# Side-chain swaps in a minibinder against an AraC-family regulator

The target was a bacterial transcriptional regulator of the AraC family, or possibly one domain of it. Its site combined a helical surface rich in alanine and leucine with a neighbouring loop and a patch of charged residues.

Target sequence: MSCYSADSHAARIARVLLDELAEMPRERFNLPISDHPKIRAIADALAARPSDRSTLSDWAKRVAMSDRSLARLLVRETGLTFGRWRQQLHLVVALRDLASGEAVQNVAAELGYDSVNAFITMFKKAVGSTPAQYFVRRNAPTR

Starting binder sequence: MKQMLFDVAARILLKAKEPNAVKILSDASAKVLQQYKEAGEEEQFKKLSAFYKRRIDEVKEKLSQ

The predicted pose of the binder on its target:
């Protein structure tokens, strides 16, 4: 080809996440869809720094709520406790970082897994295949 | 988890100022919405449609800044 017209790196990573969105089973979608600005703000911060060890109490202070009020808000808006909600966000971050070319060991360490095998087991349970299988199937250019 | 996937993808595209961000997000949301339409899930279709529209409108606004 005499000129370069290629998907940007950002578009490629985003398409991995959006393909997973379309491939997830159409399960019972009972959880409320949340537009709450405080929940979105916490999600944005955690996605940007997944190693952030802030507790529910720390986040409650940042968004000017009591611990009890934030805990109840999160369950009402997402159907999940803080711990479970954070776990789901970590899975999305794993997909993002693996799609960007991060080594599986580095992603496992960033998310706090003691072993690569524990991370691979979690990933396979959540998305149905190992990280290696997932990205070979999607024509990922790096391991 | 579906909402998280869409929102993180949108942030990636916004941070990079991807010129096709709106089209990429719109196409992906249309695929999901079609699944719910074909399954007859009217209530969920309406909720998801409103959600995707709000998020895509936010992306349009932020890209115009």
């Amino acid at each position: 080809m005499s000129c370069y017209s290629a998907d940007s790196h950002a578009a490629r990573i985003a398409r991995v996440l959006l393909d997973e969105l379309a491939e997830m089973p159409r399960e019972r979608f009972n959880l409320p869809i949340s537009d709450h600005p405080k929940i979105r703000a916490i999600a944005d911060a955690l996605a940007a720094r997944p190693s952030d060890r802030s507790t529910l109490s720390d986040w409650a202070k940042r968004v000017a709520m009591s611990d009890r009020s934030l805990a109840r808000l999160l369950v009402r808006e997402t159907g999940l406790t803080f711990g479970r909600w954070r776990q789901q966000l970590h899975l999305v971050v794993a997909l993002r970082d693996l799609a960007s070319g991060e080594a599986v060991q580095n992603v496992a360490a960033e998310l706090g897994y003691d072993s690569v095998n524990a991370f691979i087991t979690m990933f396979k349970k959540a998305v149905g295949s190992t990280p290696a299988q997932y990205f070979v199937r999607r024509n990922a250019p790096t391991r | 988890m579906k909402q998280m996937l869409f929102d993180v993808a949108a942030r990636i595209l916004l941070k990079a100022k991807e010129p096709n961000a709106v089209k990429i997000l719109s196409d992906a949301s249309a695929k999901v919405l079609q699944q719910y339409k074909e399954a007859g899930e009217e209530e969920q279709f309406k909720k998801l449609s409103a959600f995707y529209k709000r998020r895509i409108d936010e992306v349009k606004e932020k890209l115009s800044q």

The binder had 65 residues in three helices. The first lay against target A14, L17, L18, L21 and V92, the second covered target L18 and L21, and the third reached target I33, D35 and R40. All structures and binding effects here were computed, not measured, and could be mistaken.

## Step 1: R11K + R55Q

The R11K + R55Q variant showed reduced predicted binding relative to the starting design. In the first helix, lysine kept the salt bridge to target D44 but sat near the like charge of target R40. In the third, glutamine gave up arginine's salt bridge to target D35 and its hydrogen bond to the target S34 backbone. Either change could have contributed.

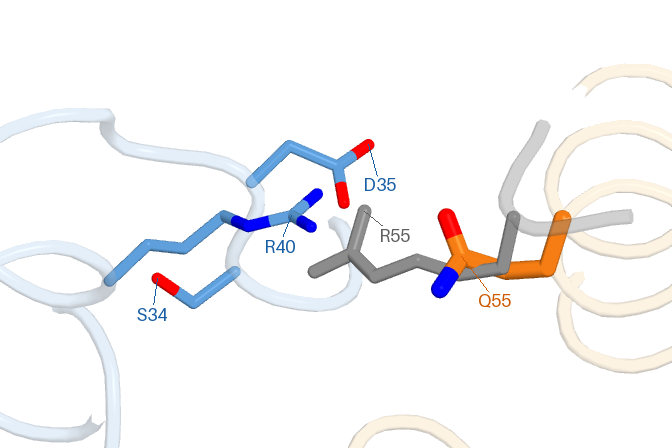
R55Q beside target S34, D35 and R40, with the old side chain gray, the new one orange and target residues blue. In every panel, a dashed line is a polar contact in that particular model; the text follows the consensus of the predictions, so the two can differ.

## Step 2: Q44D + E58A

Compared with the starting design, the binder carrying Q44D + E58A showed a large loss of predicted affinity. Both swaps sat in the third helix. Aspartate traded a hydrogen bond to the target F29 backbone for a salt bridge with target R28, while alanine removed the bridge to target R40. Binder Q3 also lost its hydrogen bond to target S34. The new ion pair apparently could not repay these losses.

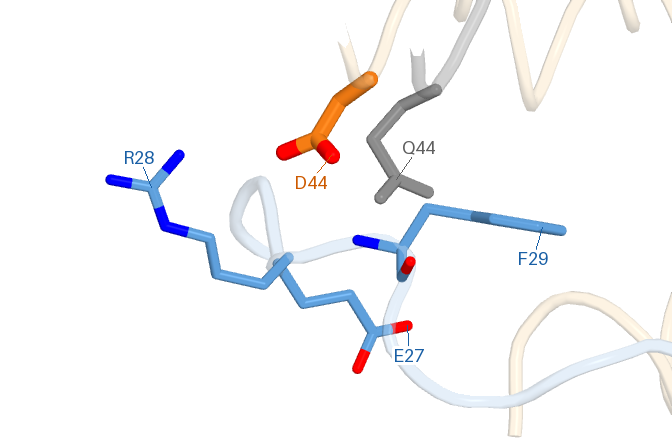
Q44D with target E27, R28 and F29.

## Step 3: M1R + L5A

M1R + L5A left a much weaker predicted binder than the starting design. Binder M1 had rested on target M24, L91 and V92, and binder L5 had nestled among target L17, E20, L21 and V92. The variant could not be placed reliably. Adding a charge while shortening a leucine probably suited this greasy surface poorly.

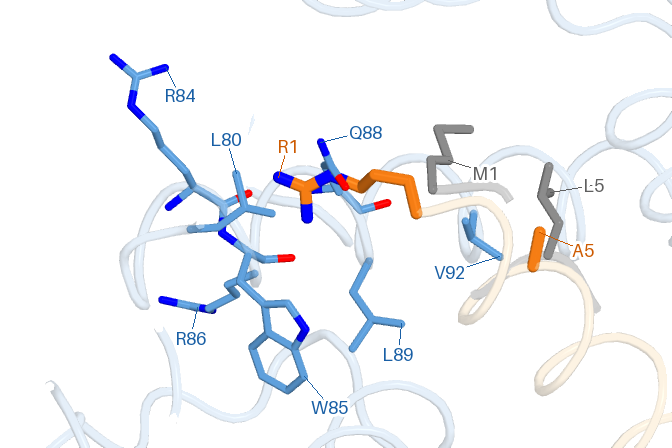
M1R + L5A laid onto the earlier design's pose, with target residues including W85, Q88, L89 and V92.

## Step 4: A28D

As for A28D, the binder was predicted to bind far worse than the starting design. This second-helix alanine had sat against target L18, and no dependable binding mode emerged with aspartate. The likely trouble was forcing a larger, charged group, which prefers water, against a leucine.

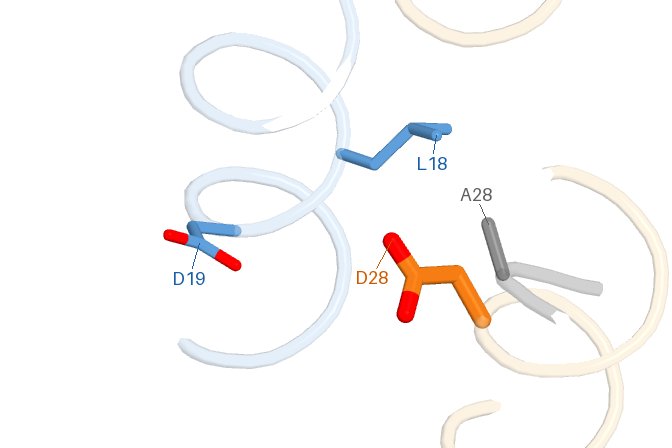
A28D near target L18 and D19.

## Step 5: E18D

With E18D, the binder was predicted to grip the target better than the starting design. In the loop after the first helix, both glutamate and aspartate hydrogen-bonded to target S8. Elsewhere, binder Q44 lost its bond to the target F29 backbone, so the contacts did not explain the gain. Perhaps the shorter side chain surrendered less freedom on binding. E18D was carried forward as the best design so far.

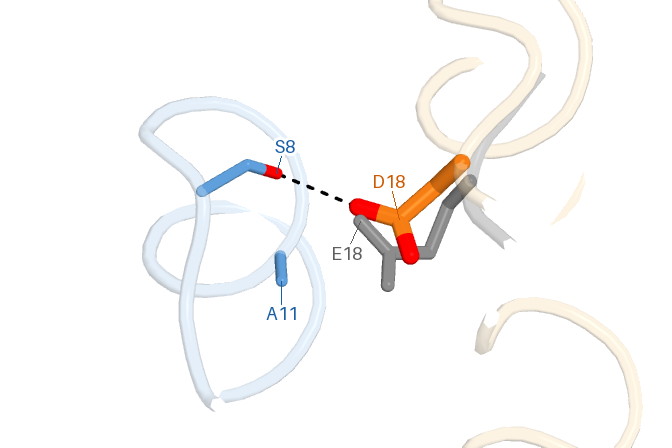
E18D with target S8 and A11.

## Step 6: R55E

The R55E variant showed sharply reduced predicted binding relative to the E18D design. Binder R55 had paired with target D35 while lying against target R40, despite their like charges. Glutamate might have suited that target arginine, yet the complex became uncertain. I would infer that the pairing with target D35 mattered more, and that reversing the charge turned it into repulsion.

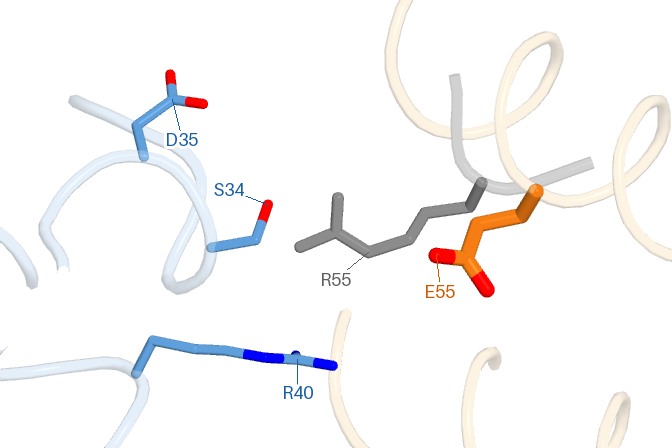
R55E with target S34, D35 and R40.

## Step 7: L13Y + R55Q

Against the best design so far, the binder carrying L13Y + R55Q showed a steep loss of computed affinity. Binder L13, late in the first helix, had fitted against target A11 and A14, where tyrosine may have been too bulky. Glutamine again removed the charge facing target D35. Without a trustworthy structure, both explanations remained conjecture.

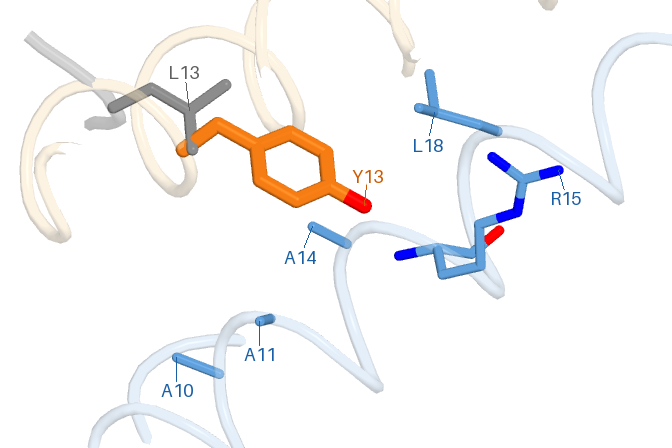
L13Y with target A10, A11, A14, R15 and L18.

## Step 8: M4S + L13V

M4S + L13V left the binder far weaker, by prediction, than the best design so far. Binder M4 had reached target W85, Q88 and L89, a surface that a small polar serine could hardly cover. Valine offered less reach toward target A11 and A14, and favors helices less than leucine does. The variant's placement was unresolved, but lost hydrophobic packing seemed a plausible cause.

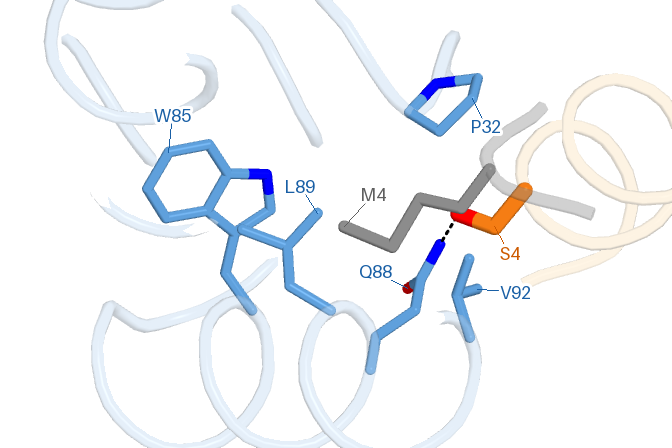
M4S with target P32, W85, Q88, L89 and V92.

## Step 9: R11K + I12W

As for R11K + I12W, the binder ended up with much poorer predicted binding than the best design so far. Binder R11 had hydrogen-bonded to the target D44 backbone, and binder I12 had tucked against target A10, I13 and R96. No convincing arrangement was found for the variant. Tryptophan may have overfilled that space, or lysine may have missed the backbone bond.

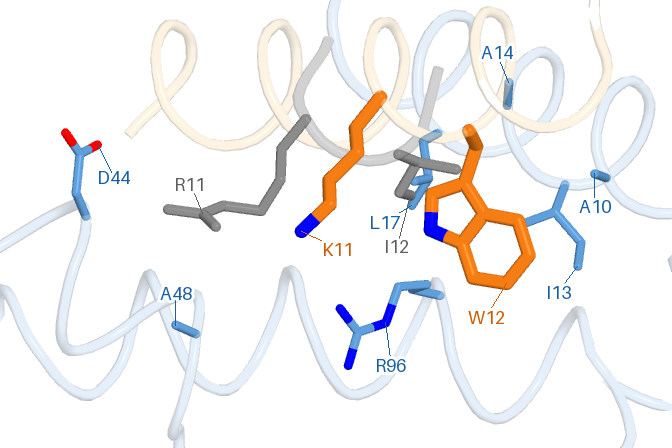
R11K + I12W with target residues including A10, I13, D44 and R96.

## Step 10: Q35I

With Q35I, the modelled grip was far worse than in the best design so far. This second-helix glutamine had hydrogen-bonded to the backbone of target A22. Isoleucine still touched that residue and reached target R26, but its side chain could form no hydrogen bond. Here a polar contact seemed to be worth more than added nonpolar surface.

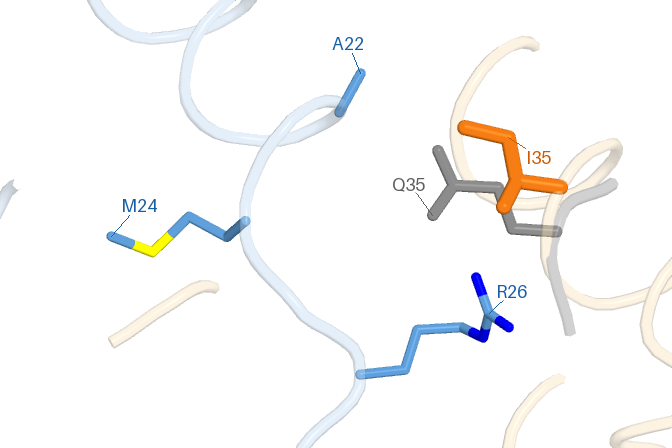
Q35I with target A22, M24 and R26.

## Step 11: L48A + R55Q

The L48A + R55Q variant showed greatly reduced predicted binding against the best design so far. Binder L48 had leaned on target I33, and binder R55 had bridged to target D35. The variant had no well-defined position on the target. Trimming the leucine and neutralizing the arginine may have released two of the third helix's holds on the same target loop.

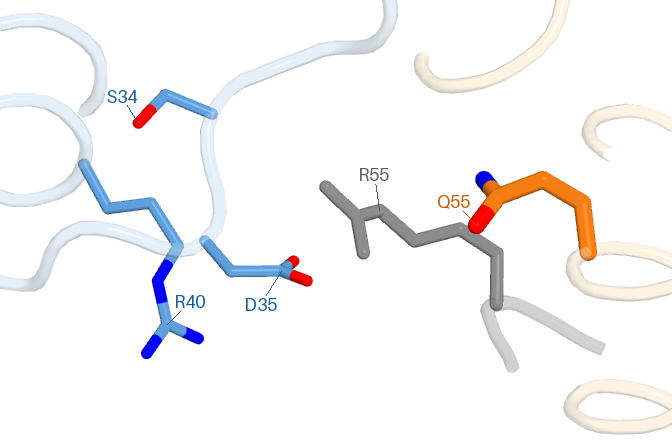
R55Q with target S34, D35 and R40.

## Step 12: M1F + K2A

Compared with the best design so far, the binder carrying M1F + K2A showed a large drop in predicted affinity. Phenylalanine kept methionine's contacts with target M24, L91 and V92, and its backbone gained a hydrogen bond to target Q88. Alanine largely withdrew from target L21 and M24, losing lysine's bond to the latter's backbone. That loss or an awkward fit of the rigid ring could have mattered, and the contacts did not settle which.

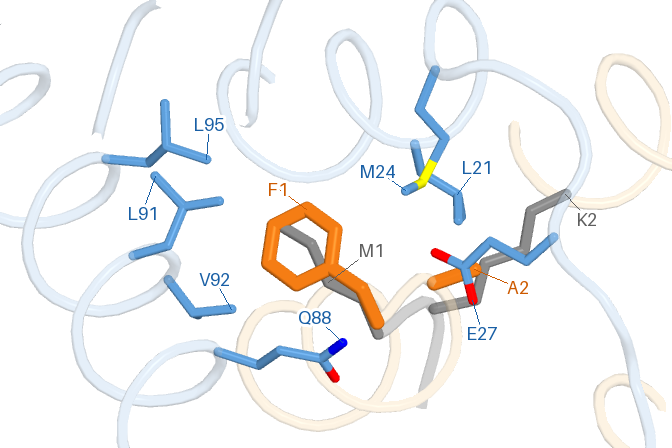
M1F + K2A with target residues including L21, M24, Q88, L91 and V92.

## Step 13: R11L + F51T

R11L + F51T left a far weaker predicted binder than the best design so far. Leucine could not replace arginine's hydrogen bond to the target D44 backbone, and threonine offered much less surface than the third-helix phenylalanine that had covered target I33. The bound geometry was uncertain, and either loss might have been responsible.

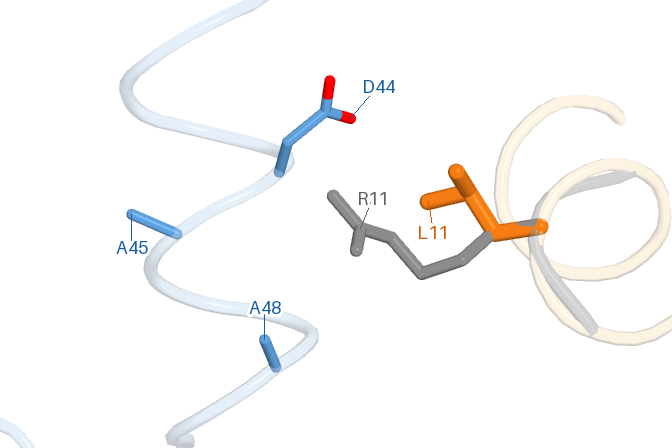
R11L laid onto the earlier design's pose, with target D44, A45 and A48.

## Step 14: M4Y + L48F

As for M4Y + L48F, the binder was computed to bind much worse than the best design so far. Rings replaced the methionine against target W85, Q88 and L89 and the leucine against target I33, and no reliable complex resulted. These spots may have needed the shape of an aliphatic chain, although neither swap was tested alone.

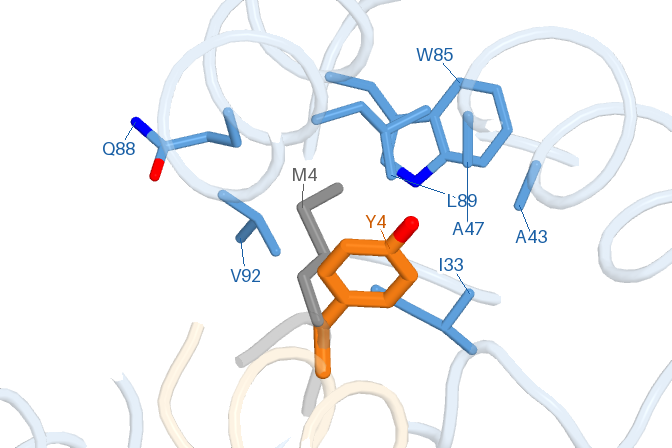
M4Y with target residues including I33, W85, Q88, L89 and V92.

## Step 15: K2A + V8M

With K2A + V8M, the binder was predicted to grip better than the best design so far. In the middle of the first helix, valine had touched target L17 and V92. Methionine kept both and extended to target V93 and R96, while alanine again gave up the bond to the target M24 backbone.

K2A had fared badly beside M1F in the same background, so the partner swap evidently mattered. Methionine's flexible reach was the likelier source of the gain, though it was never isolated. Both swaps were kept alongside E18D.

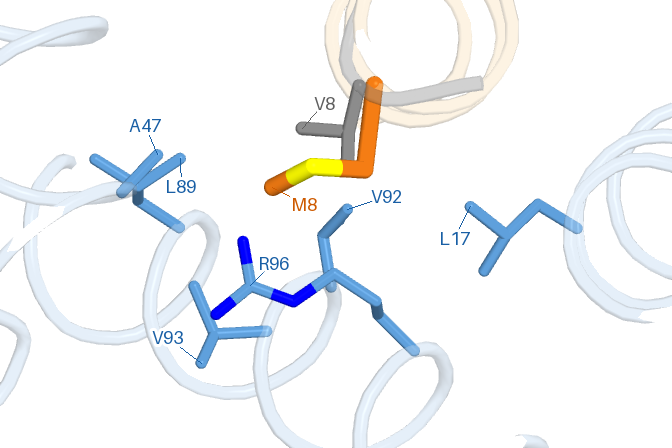
V8M with target L17, A47, L89, V92, V93 and R96.

## Step 16: I12T + F51M

The I12T + F51M variant showed improved predicted binding over the design from step 15. Isoleucine had contacted target A10 and R96, whereas the smaller threonine settled against target A10 and I13. Binder F51 by now had no stable target contact, and methionine only grazed target I33, S34 and D35. Threonine may have fitted better a turn away from binder M8, but the contacts gave no clear explanation. Both swaps joined the best design so far.

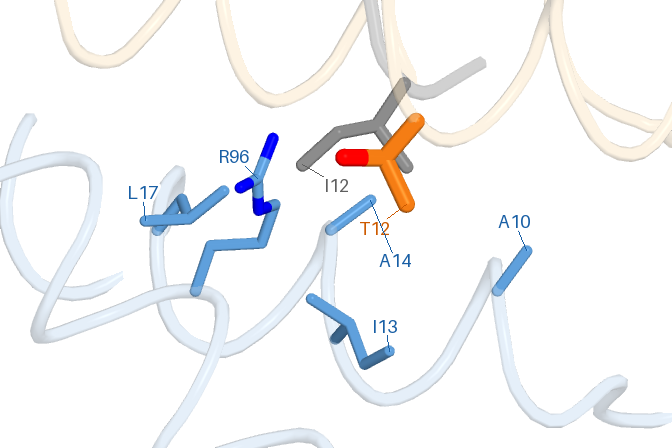
I12T with target A10, I13, A14, L17 and R96.

## Step 17: I24Y + Y52W

Relative to the design from step 16, the binder carrying I24Y + Y52W showed a loss of predicted affinity. In the second helix, tyrosine kept isoleucine's contact with target A11 but lost target R15. In the third, tryptophan pressed against target L21, which the old tyrosine had only brushed. Target L18 gained binder L25 and lost binder F6, suggesting that the larger rings rearranged the packing without improving it.

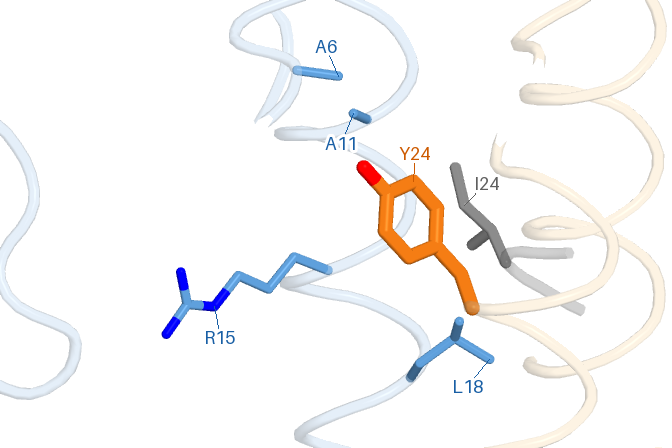
I24Y with target A6, A11, R15 and L18.

## Step 18: D18T + Y36E

D18T + Y36E left the binder much weaker, as modelled, than the best design so far. Threonine lost the loop's hydrogen bond to target S8 and scarcely reached target A10. In the second helix, glutamate exchanged tyrosine's packing against target F29 for a salt bridge with target R26, and binder A39 also parted from target F29. As in step 2, a new ion pair seemed poor compensation.

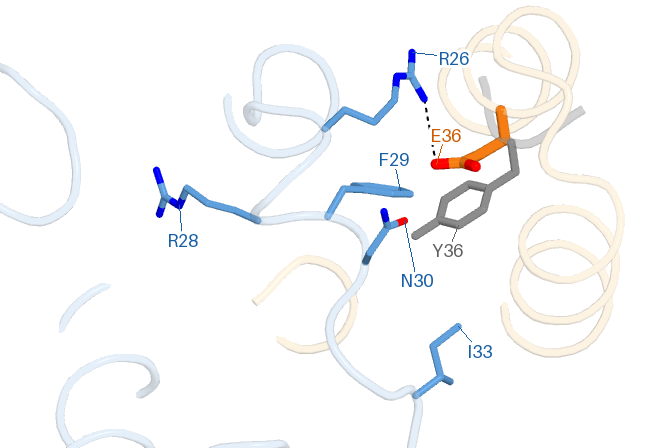
Y36E with target R26, R28, F29, N30 and I33.

## Step 19: K15E + N20D

As for K15E + N20D, the binder was expected to bind worse than the best design so far. Binder K15, in the first helix, had no lasting target contact, and binder N20, in the following loop, only skimmed target Y4. Neither replacement engaged the target, while binder A39 and E41 shifted from target F29 to target R26. The local contacts did not explain the loss, though the added negative charge might have contributed.

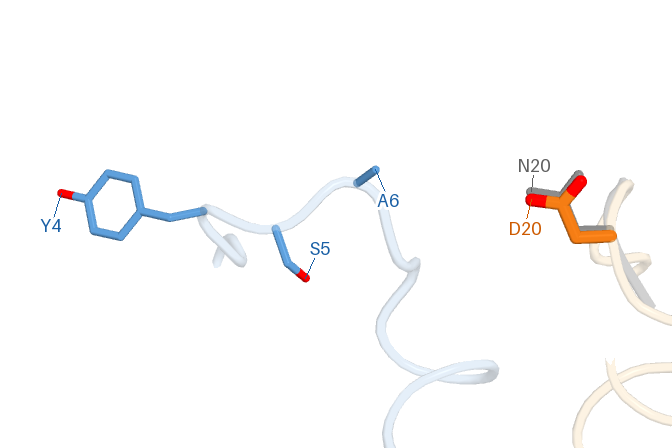
N20D with target Y4, S5 and A6.

## The final design

The overall best came from step 16 and carried K2A + V8M + I12T + E18D + F51M. It was predicted to bind far better than the starting design, with a confidently modelled interface.

Final binder sequence: MAQMLFDMAARTLLKAKDPNAVKILSDASAKVLQQYKEAGEEEQFKKLSAMYKRRIDEVKEKLSQ

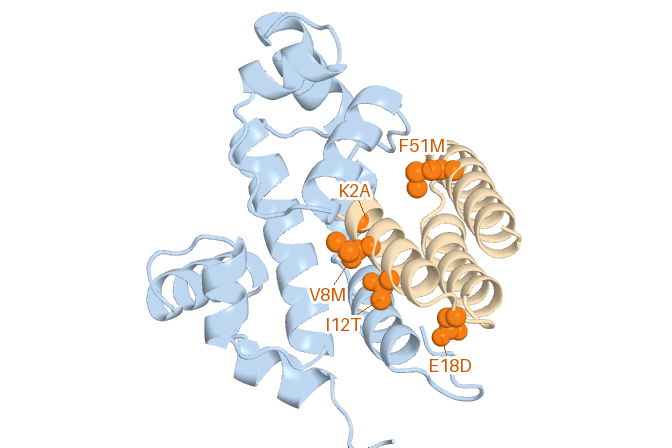
The whole final complex, with the target pale blue, the binder pale orange and side chains that differ from the start as orange spheres.

## What this target wants from a binder

The predictions favored a largely hydrophobic first helix, with binder M4 against target W85 and L89, and binder L5, F6, A9 and L13 along the stretch from target A11 to L21. The best design combined a long, flexible methionine at binder position 8, reaching target V93 and R96, with a compact threonine at position 12, although each arrived with another swap. In the second helix, alanine at binder position 28 suited target L18 far better than aspartate.

Around that core, the predictions favored specific polar partners: binder D18 for target S8, binder Q35 for the target A22 backbone, and binder R55 for target D35, each supported by a single swap. The best design also retained salt bridges from binder R11 and E58 to target D44 and R40, respectively, along with binder Y36 on target F29 and binder L48 on target I33.

The predictions disfavored charge against the hydrophobic surface and trading existing hydrogen bonds or packing for new salt bridges. Variants with aromatic rings at binder positions 1, 4, 12, 13, 24 or 48, or with shorter side chains at 4, 5, 13 or 48, also fared worse, though all were paired swaps in which the blame could not be assigned.